Biochemist: The target is the archaeal sulfurtransferase complex subunit TusB: MKTILFLNKLDPQAISLAEALREKGEEVDAVLIQDAVYLALRGGRYSADVERAVENGVRFYLLENDVEKRGIRHKLTADPELVDYDALVELLLREDRRVLNL

The starting nanobody, numbered sequentially like the target, is: QVQLQESGGGLVQAGGSLRLSCAASGSIRGLLYTGWYRQAPGKQRELLASIILFDLTGYADSVKDRFTISRDNAKNTVYLQINSLKPEDTAVYYCNSLIEISEDFYENYWGQGTQVTVSS

Backbone model:
Amino acid sequence: MKTILFLNKLDPQAISLAEALREKGEEVDAVLIQDAVYLALRGGRYSADVERAVENGVRFYLLENDVEKRGIRHKLTADPELVDYDALVELLLREDRRVLNL
Amino acid sequence: QVQLQESGGGLVQAGGSLRLSCAASGSIRGLLYTGWYRQAPGKQRELLASIILFDLTGYADSVKDRFTISRDNAKNTVYLQINSLKPEDTAVYYCNSLIEISEDFYENYWGQGTQVTVSS
Repeated sequence: MKTILFLNKLDPQAISLAEALREKGEEVDAVLIQDAVYLALRGGRYSADVERAVENGVRFYLLENDVEKRGIRHKLTADPELVDYDALVELLLREDRRVLNL
Repeated sequence: QVQLQESGGGLVQAGGSLRLSCAASGSIRGLLYTGWYRQAPGKQRELLASIILFDLTGYADSVKDRFTISRDNAKNTVYLQINSLKPEDTAVYYCNSLIEISEDFYENYWGQGTQVTVSS
């Protein structure tokens, strides 16, 4: 199963869900937009959780515009992939994916 | 049975405006993505504007100052406002939506198109 977790809020429970899905053998992409990009802030409250999720095979994608306008591009932990709007839409339109809107 | 239907096309003079509608009907749980496209005779279909969850929108450079995409979730309808129309905007306009048809399961649907003709 291939799952996209689509997040616009600073919600650490989404990280726990992503890891649980990984433990069941799913491919998991976590797409963070708006304030959810702060989950990946280096030294932030949830940075250890994001780092652990990456070690467990969760892939993180952050909307580049949201990162840039918050001034945190150089302050992200775990080296997430930055995507523009077109790349984000392409991710969502891939076949054979479940999308969870959290 | 899920269907997409475009409406709002027609004949309009250069400089005019139209509002196109893309209405989803049937047993649907929601819309993840809707894109408006157009195709003129002999040309490739091109993406003009799209809207995804949380009302994030994107536009092709060729139309971004003249076209506006929006949606009404209560009606499962996505609109394309097309202003300052030029003869080169003449085309069949299509919508394409990624629609949740069952819990966490999405399928892609195309409408049948609506003709926009802009006279000089």

Structural biologist: All structures and binding outcomes here are computed predictions, not experimental measurements.

Biochemist: How does Leu32Ile + Gly58Tyr in the nanobody look for binding?

Structural biologist: Poor; predicted binding deteriorates. Originally, Leu32 in CDR1 rests against target Val99, and Gly58 in CDR2 grazes target Tyr85. The new design cannot be placed reliably, and neither replacement can be blamed alone. The starting sequence remains our template, the best design so far.

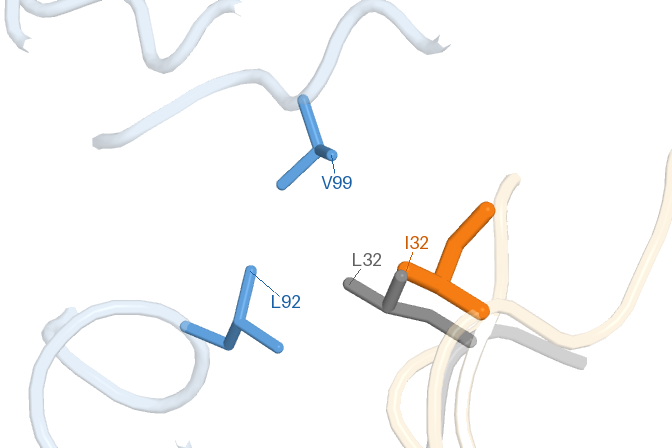
Leu32Ile is shown with the old side chain gray, the new one orange, and target Leu92 and Val99 blue. Dashes in these pictures mark polar contacts in a single prediction; some don't hold up in repeat predictions, and the text doesn't count them.

Biochemist: What is expected of Glu100Gln relative to the template?

Structural biologist: Likely improved binding, so it becomes the template. This CDR3 position loses its negative charge, but neither side chain holds a steady contact, leaving the cause unclear. Elsewhere, binder Leu53, Leu56 and Phe105 pick up target Asn8, Tyr85 and Arg98, respectively, while some other packing is lost.

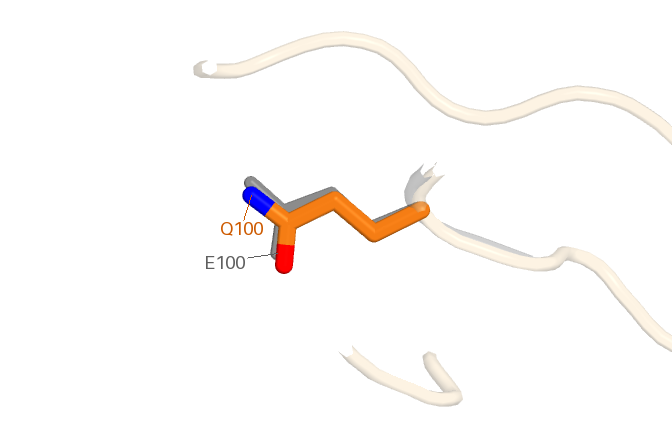
Glu100Gln is shown with the old binder superimposed on the new pose.

Biochemist: Is the Gly58Lys design a stronger binder?

Structural biologist: No, it is predicted to be much weaker. Glycine only brushes target Tyr85, and a long, charged lysine may fit badly there, though no dependable pose confirms that.

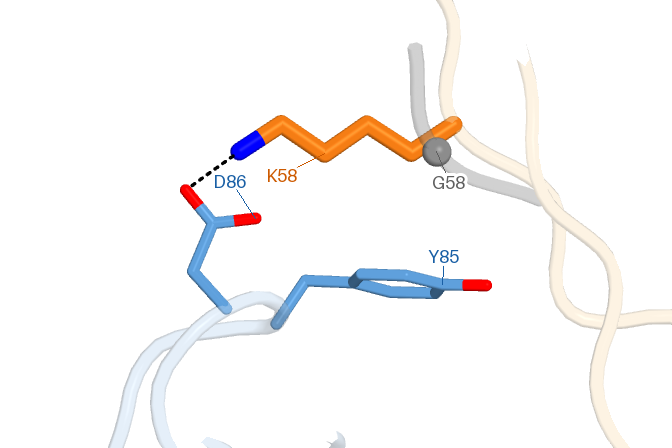
Gly58Lys is shown with target Tyr85 and Asp86.

Biochemist: How does Ile52Thr + Leu56Pro look?

Structural biologist: Very poor; modelled binding falls sharply. In the template's CDR2, Ile52 nestles against target Tyr85, Leu88 and Leu92, and Leu56 also meets Tyr85. The new arrangement is uncertain. Threonine may offer too little hydrophobic surface, proline may distort the loop, or both.

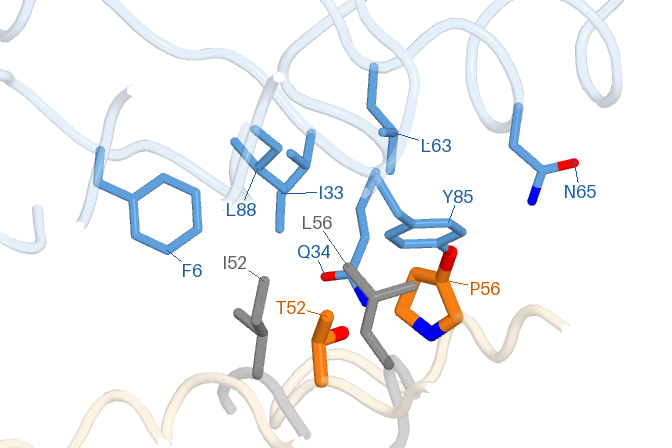
Ile52Thr + Leu56Pro is shown with target residues including Tyr85 and Leu88.

Biochemist: What is the expected outcome of Asn96Thr?

Structural biologist: Binding is likely to be severely impaired. Asn96, at the base of CDR3, hardly reaches target Leu93, and the threonine design has no reliable pose. So faint a contact doesn't explain the loss.

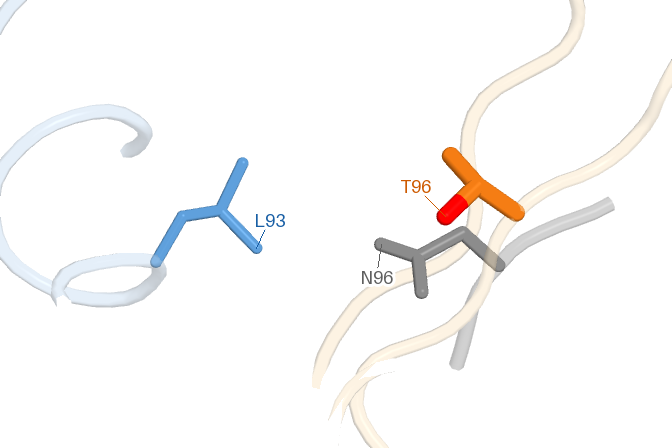
Asn96Thr is shown with target Leu93.

Biochemist: Does Phe105Asp make a stronger binder?

Structural biologist: No, a far weaker one in the prediction. Phe105 in CDR3 lies against target Arg98 and Leu100, whereas aspartate finds no lasting partner. Neighboring binder Tyr106 also loses its backbone hydrogen bond with target Val99, so the ring may help hold the loop against that strand.

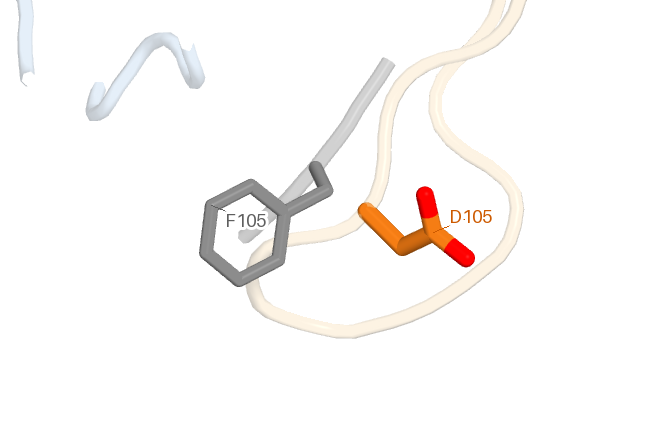
Phe105Asp is shown with the old binder superimposed on the new pose.

Biochemist: How does Leu56Ile look for binding?

Structural biologist: Poor; computed binding deteriorates greatly. Isoleucine keeps leucine's contact with target Tyr85 and adds target Gln34, so the contacts don't account for it. Branching closer to the backbone might suit CDR2 badly.

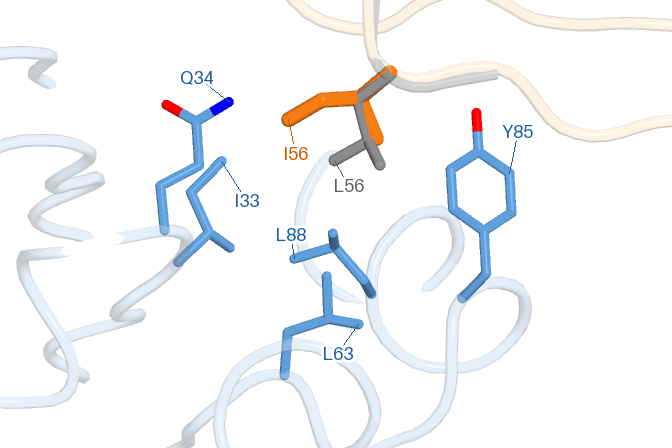
Leu56Ile is shown with target residues including Gln34 and Tyr85.

Biochemist: What should we expect from Ile52Leu + Leu56Val?

Structural biologist: Likely much weaker binding than the template's. Both positions still meet target Tyr85, but position 52 loses target Leu92, and binder Tyr106 loses its backbone bond to target Val99. Side-chain shape seems to matter beyond hydrophobicity, although the replacements' effects cannot be separated.

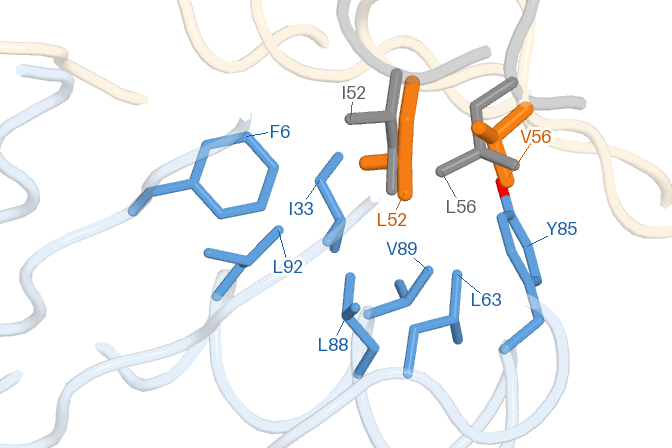
Ile52Leu + Leu56Val is shown with target residues including Tyr85, Leu88 and Leu92.

Biochemist: Is the Asn108Gln design a stronger binder?

Structural biologist: Yes, it is predicted to be stronger, and it becomes the template. Asn108 in CDR3 only skims target Leu93. Glutamine packs against that residue and hydrogen-bonds to its backbone, probably because the extra methylene brings the amide within reach.

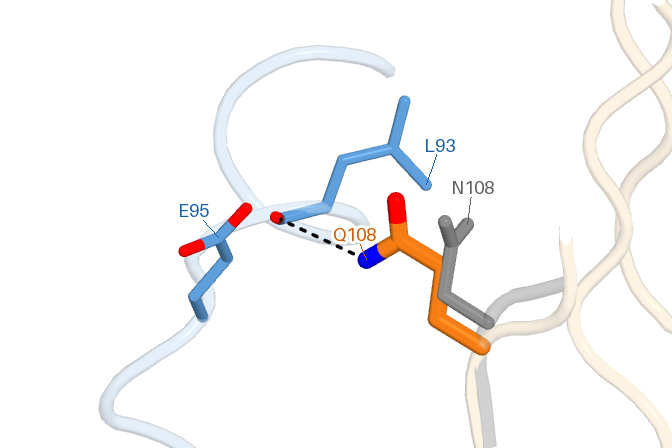
Asn108Gln is shown with target Leu93 and Glu95.

Biochemist: How does Gly58Lys look on this template?

Structural biologist: Very poor; predicted binding again drops steeply. Here the Gly58 backbone hydrogen-bonds to target Tyr85. Lysine instead leans on that tyrosine and forms a salt bridge with target Asp86, while binder Ile52 loses target Leu92. The charge pair apparently cannot make up for the disturbed fit.

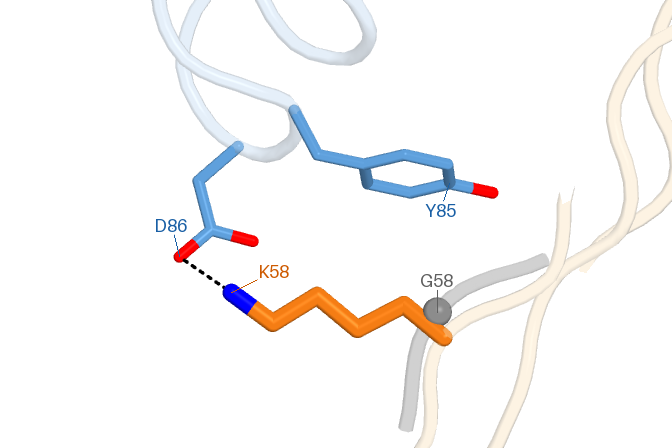
Gly58Lys is shown beside target Tyr85 and Asp86.

Biochemist: What is the forecast for Ile52Gly + Leu98Ala?

Structural biologist: Likely a large loss of binding. Binder Ile52 contacts target Phe6, Tyr85, Leu88 and Leu92, while Leu98 in CDR3 covers target Leu92 and Leu93. Trimming both presumably strips away hydrophobic packing, but no trustworthy pose emerges.

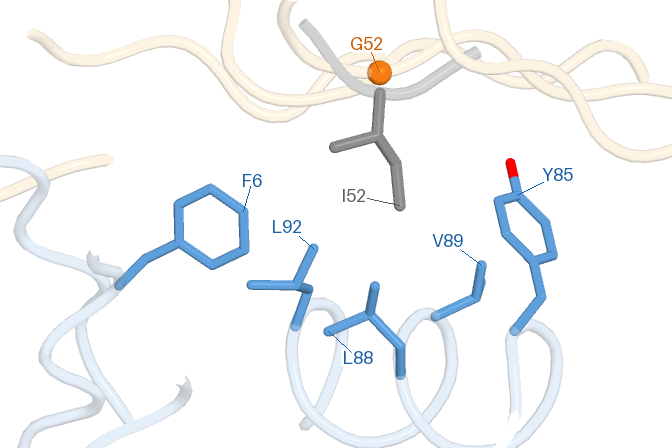
Ile52Gly is overlaid on the earlier design's pose, with target residues including Phe6, Tyr85, Leu88 and Leu92.

Biochemist: Does Leu56Glu strengthen binding?

Structural biologist: No, modelled binding is far weaker. Binder Leu56 packs against target Leu63 and Tyr85, and its backbone hydrogen-bonds to that tyrosine. Glutamate gives these up and sits near target Asp66, suggesting charge repulsion on top of lost packing.

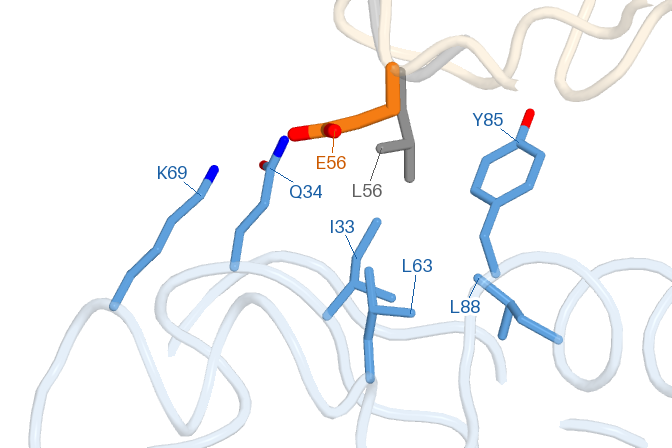
Leu56Glu is shown with target residues including Leu63, Lys69 and Tyr85.

Biochemist: How does Tyr106Phe look?

Structural biologist: Unremarkable, with predicted binding about unchanged, so the template keeps tyrosine. Either CDR3 residue pairs backbone to backbone with target Val99 and rests against target Val99 and Asn101. The tyrosine hydroxyl appears to add little.

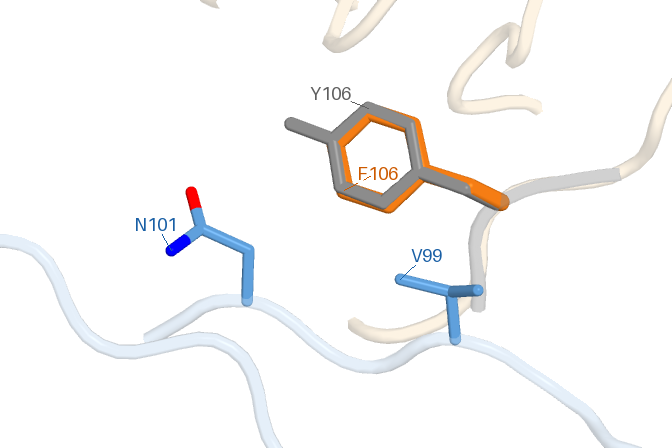
Tyr106Phe is shown with target Val99 and Asn101.

Biochemist: How should Ile52Phe compare with the template?

Structural biologist: It is likely to bind much more weakly. The ring retains target Phe6, Leu88 and Leu92 but trades Tyr85 for Val89, and binder Ser50 loses its hydrogen bonding to target Tyr85. The extra bulk may push CDR2 off that tyrosine.

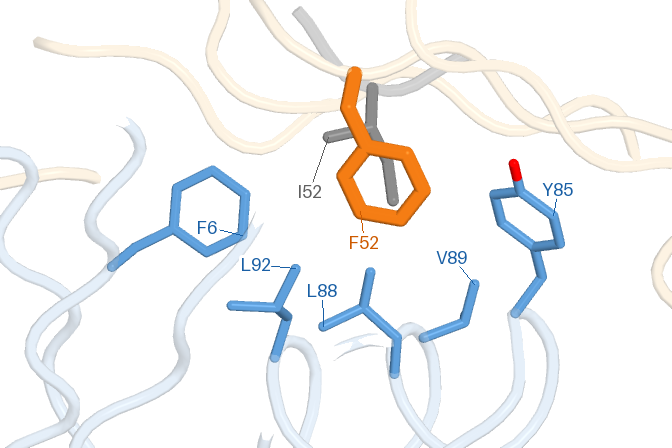
Ile52Phe is shown with target Phe6, Tyr85, Leu88, Val89 and Leu92.

Biochemist: Is the Gly58Ile design a stronger binder?

Structural biologist: No, it is computed to be far weaker. Side-chain packing replaces glycine's backbone hydrogen bond to target Tyr85, and binder Ser50 and Ile52 lose their hold on that residue. Together with the lysine designs, this suggests that glycine permits a close approach that larger residues obstruct.

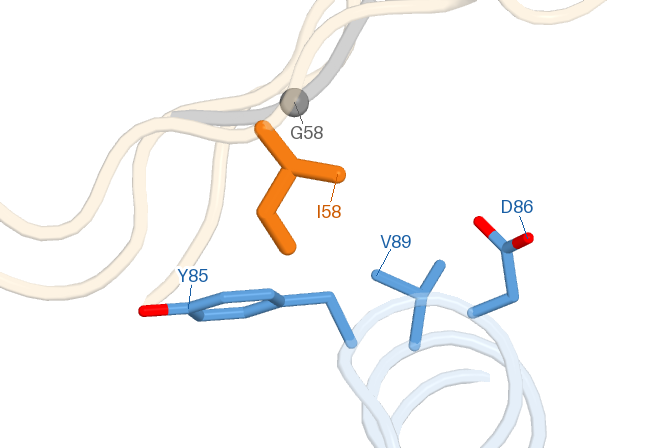
Gly58Ile is shown with target Tyr85, Asp86 and Val89.

Biochemist: How does Thr57Gln + Tyr106Ser look?

Structural biologist: Very promising: predicted binding improves greatly, and both replacements enter the template. Position 57 in CDR2 only grazes target Tyr85, before and after. Binder Ser106 still packs against target Val99, but bonds to its backbone through the side-chain hydroxyl, replacing the backbone pairing.

Binder Leu32 and Leu98 also gain target Val99, and Leu32 reaches target Asn101, which tyrosine used to contact, though some packing on target Phe6, Leu93 and Arg98 goes. Removing the ring may let neighbors close around the strand, but neither replacement can be credited alone.

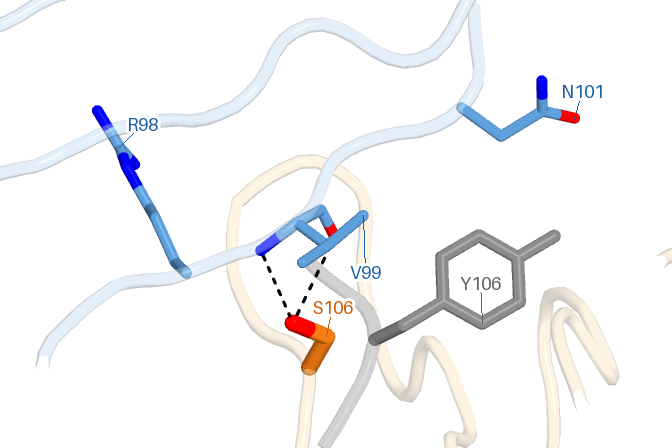
Tyr106Ser is shown with target Arg98, Val99 and Asn101.

Biochemist: What is expected from Leu98Val + Ser106Leu?

Structural biologist: Likely heavily impaired binding. Binder Leu98 sits against target Leu92 and Val99, whereas the shorter valine scarcely reaches target Leu92 and Leu93. Binder Leu106 returns to backbone pairing with target Val99 and adds target Leu100, but binder Leu32 and Gln100 lose contacts along that strand. Lost reach, crowding or both could be responsible.

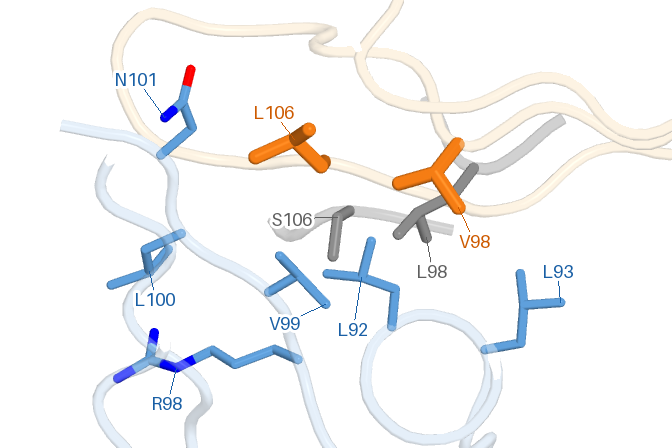
Leu98Val + Ser106Leu is shown with target residues including Leu92, Leu93, Val99 and Leu100.

Biochemist: Does Tyr33Phe make a stronger binder?

Structural biologist: No, it is predicted to bind about as well, and the template stands. Either ring at this CDR1 position lies against target Val89 and Leu93, nonpolar partners that seem to have little use for the hydroxyl.

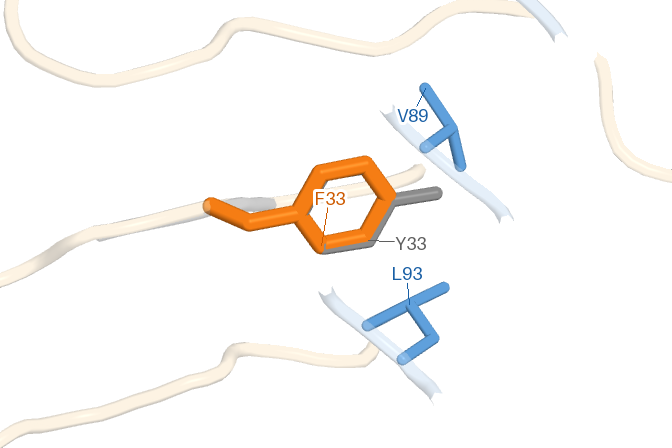
Tyr33Phe is shown with target Val89 and Leu93.

Biochemist: How does Ile52Asn look for binding?

Structural biologist: Very poor; expected binding deteriorates sharply. Binder Ile52 fits among target Phe6, Tyr85, Leu88 and Leu92, and the asparagine design cannot be positioned with confidence. A polar amide is probably a bad match for that oily patch.

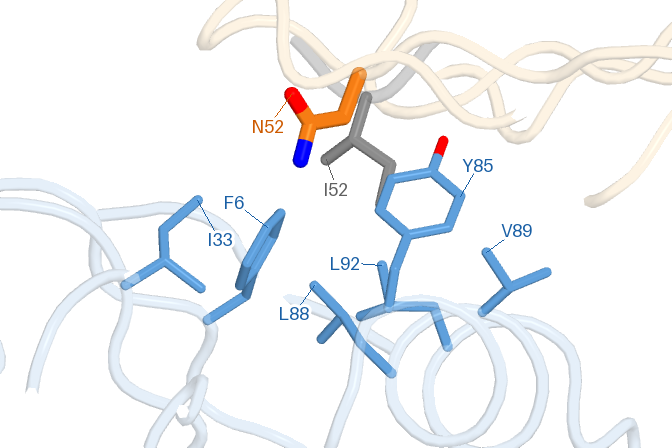
Ile52Asn is overlaid on the earlier design's pose, with target residues including Phe6, Tyr85, Leu88 and Leu92.

Biochemist: Which design is best overall?

Structural biologist: The one carrying Thr57Gln + Glu100Gln + Tyr106Ser + Asn108Gln, which has a confidently modelled interface and is predicted to bind far better than the start.

Its sequence is: QVQLQESGGGLVQAGGSLRLSCAASGSIRGLLYTGWYRQAPGKQRELLASIILFDLQGYADSVKDRFTISRDNAKNTVYLQINSLKPEDTAVYYCNSLIQISEDFSEQYWGQGTQVTVSS

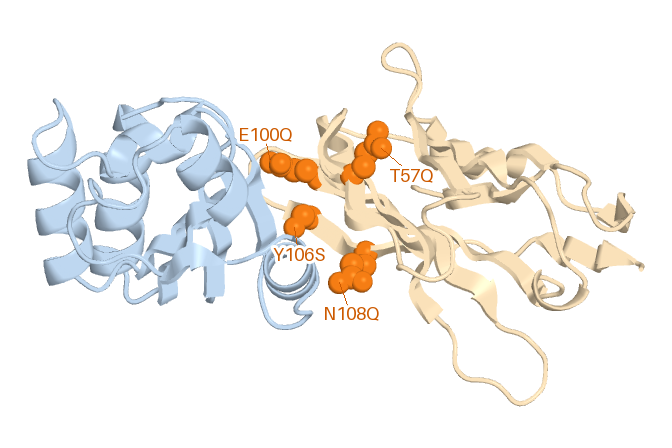
The final complex is shown with the target pale blue, the binder pale orange, and side chains that differ from the start as orange spheres.

Biochemist: What does this target want from a binder?

Structural biologist: The predictions favor a closely fitted CDR2 against the target's helical Tyr85, Leu88 and Leu92 and nearby Phe6. That means binder Ile52 and Leu56 for hydrophobic packing, with Ser50 and the backbone of Gly58 hydrogen-bonding to target Tyr85. Either tyrosine or phenylalanine at binder position 33 covers target Val89 and Leu93.

Along the target strand from Arg98 to Asn101, they favor packing by binder Leu32 and Leu98, plus neutral polar side chains that reach the target's backbone: binder Gln100 to Asn101, and the small Ser106, introduced alongside Gln57, to Val99. Binder Gln108 does the same at target Leu93.

They argue against bulk at binder position 58, a smaller, polar or aromatic residue at 52, negative charge at 56 or 105, and even the conservative Leu56Ile and Asn96Thr. An added contact seems to be worth little if it disturbs the fit around target Tyr85.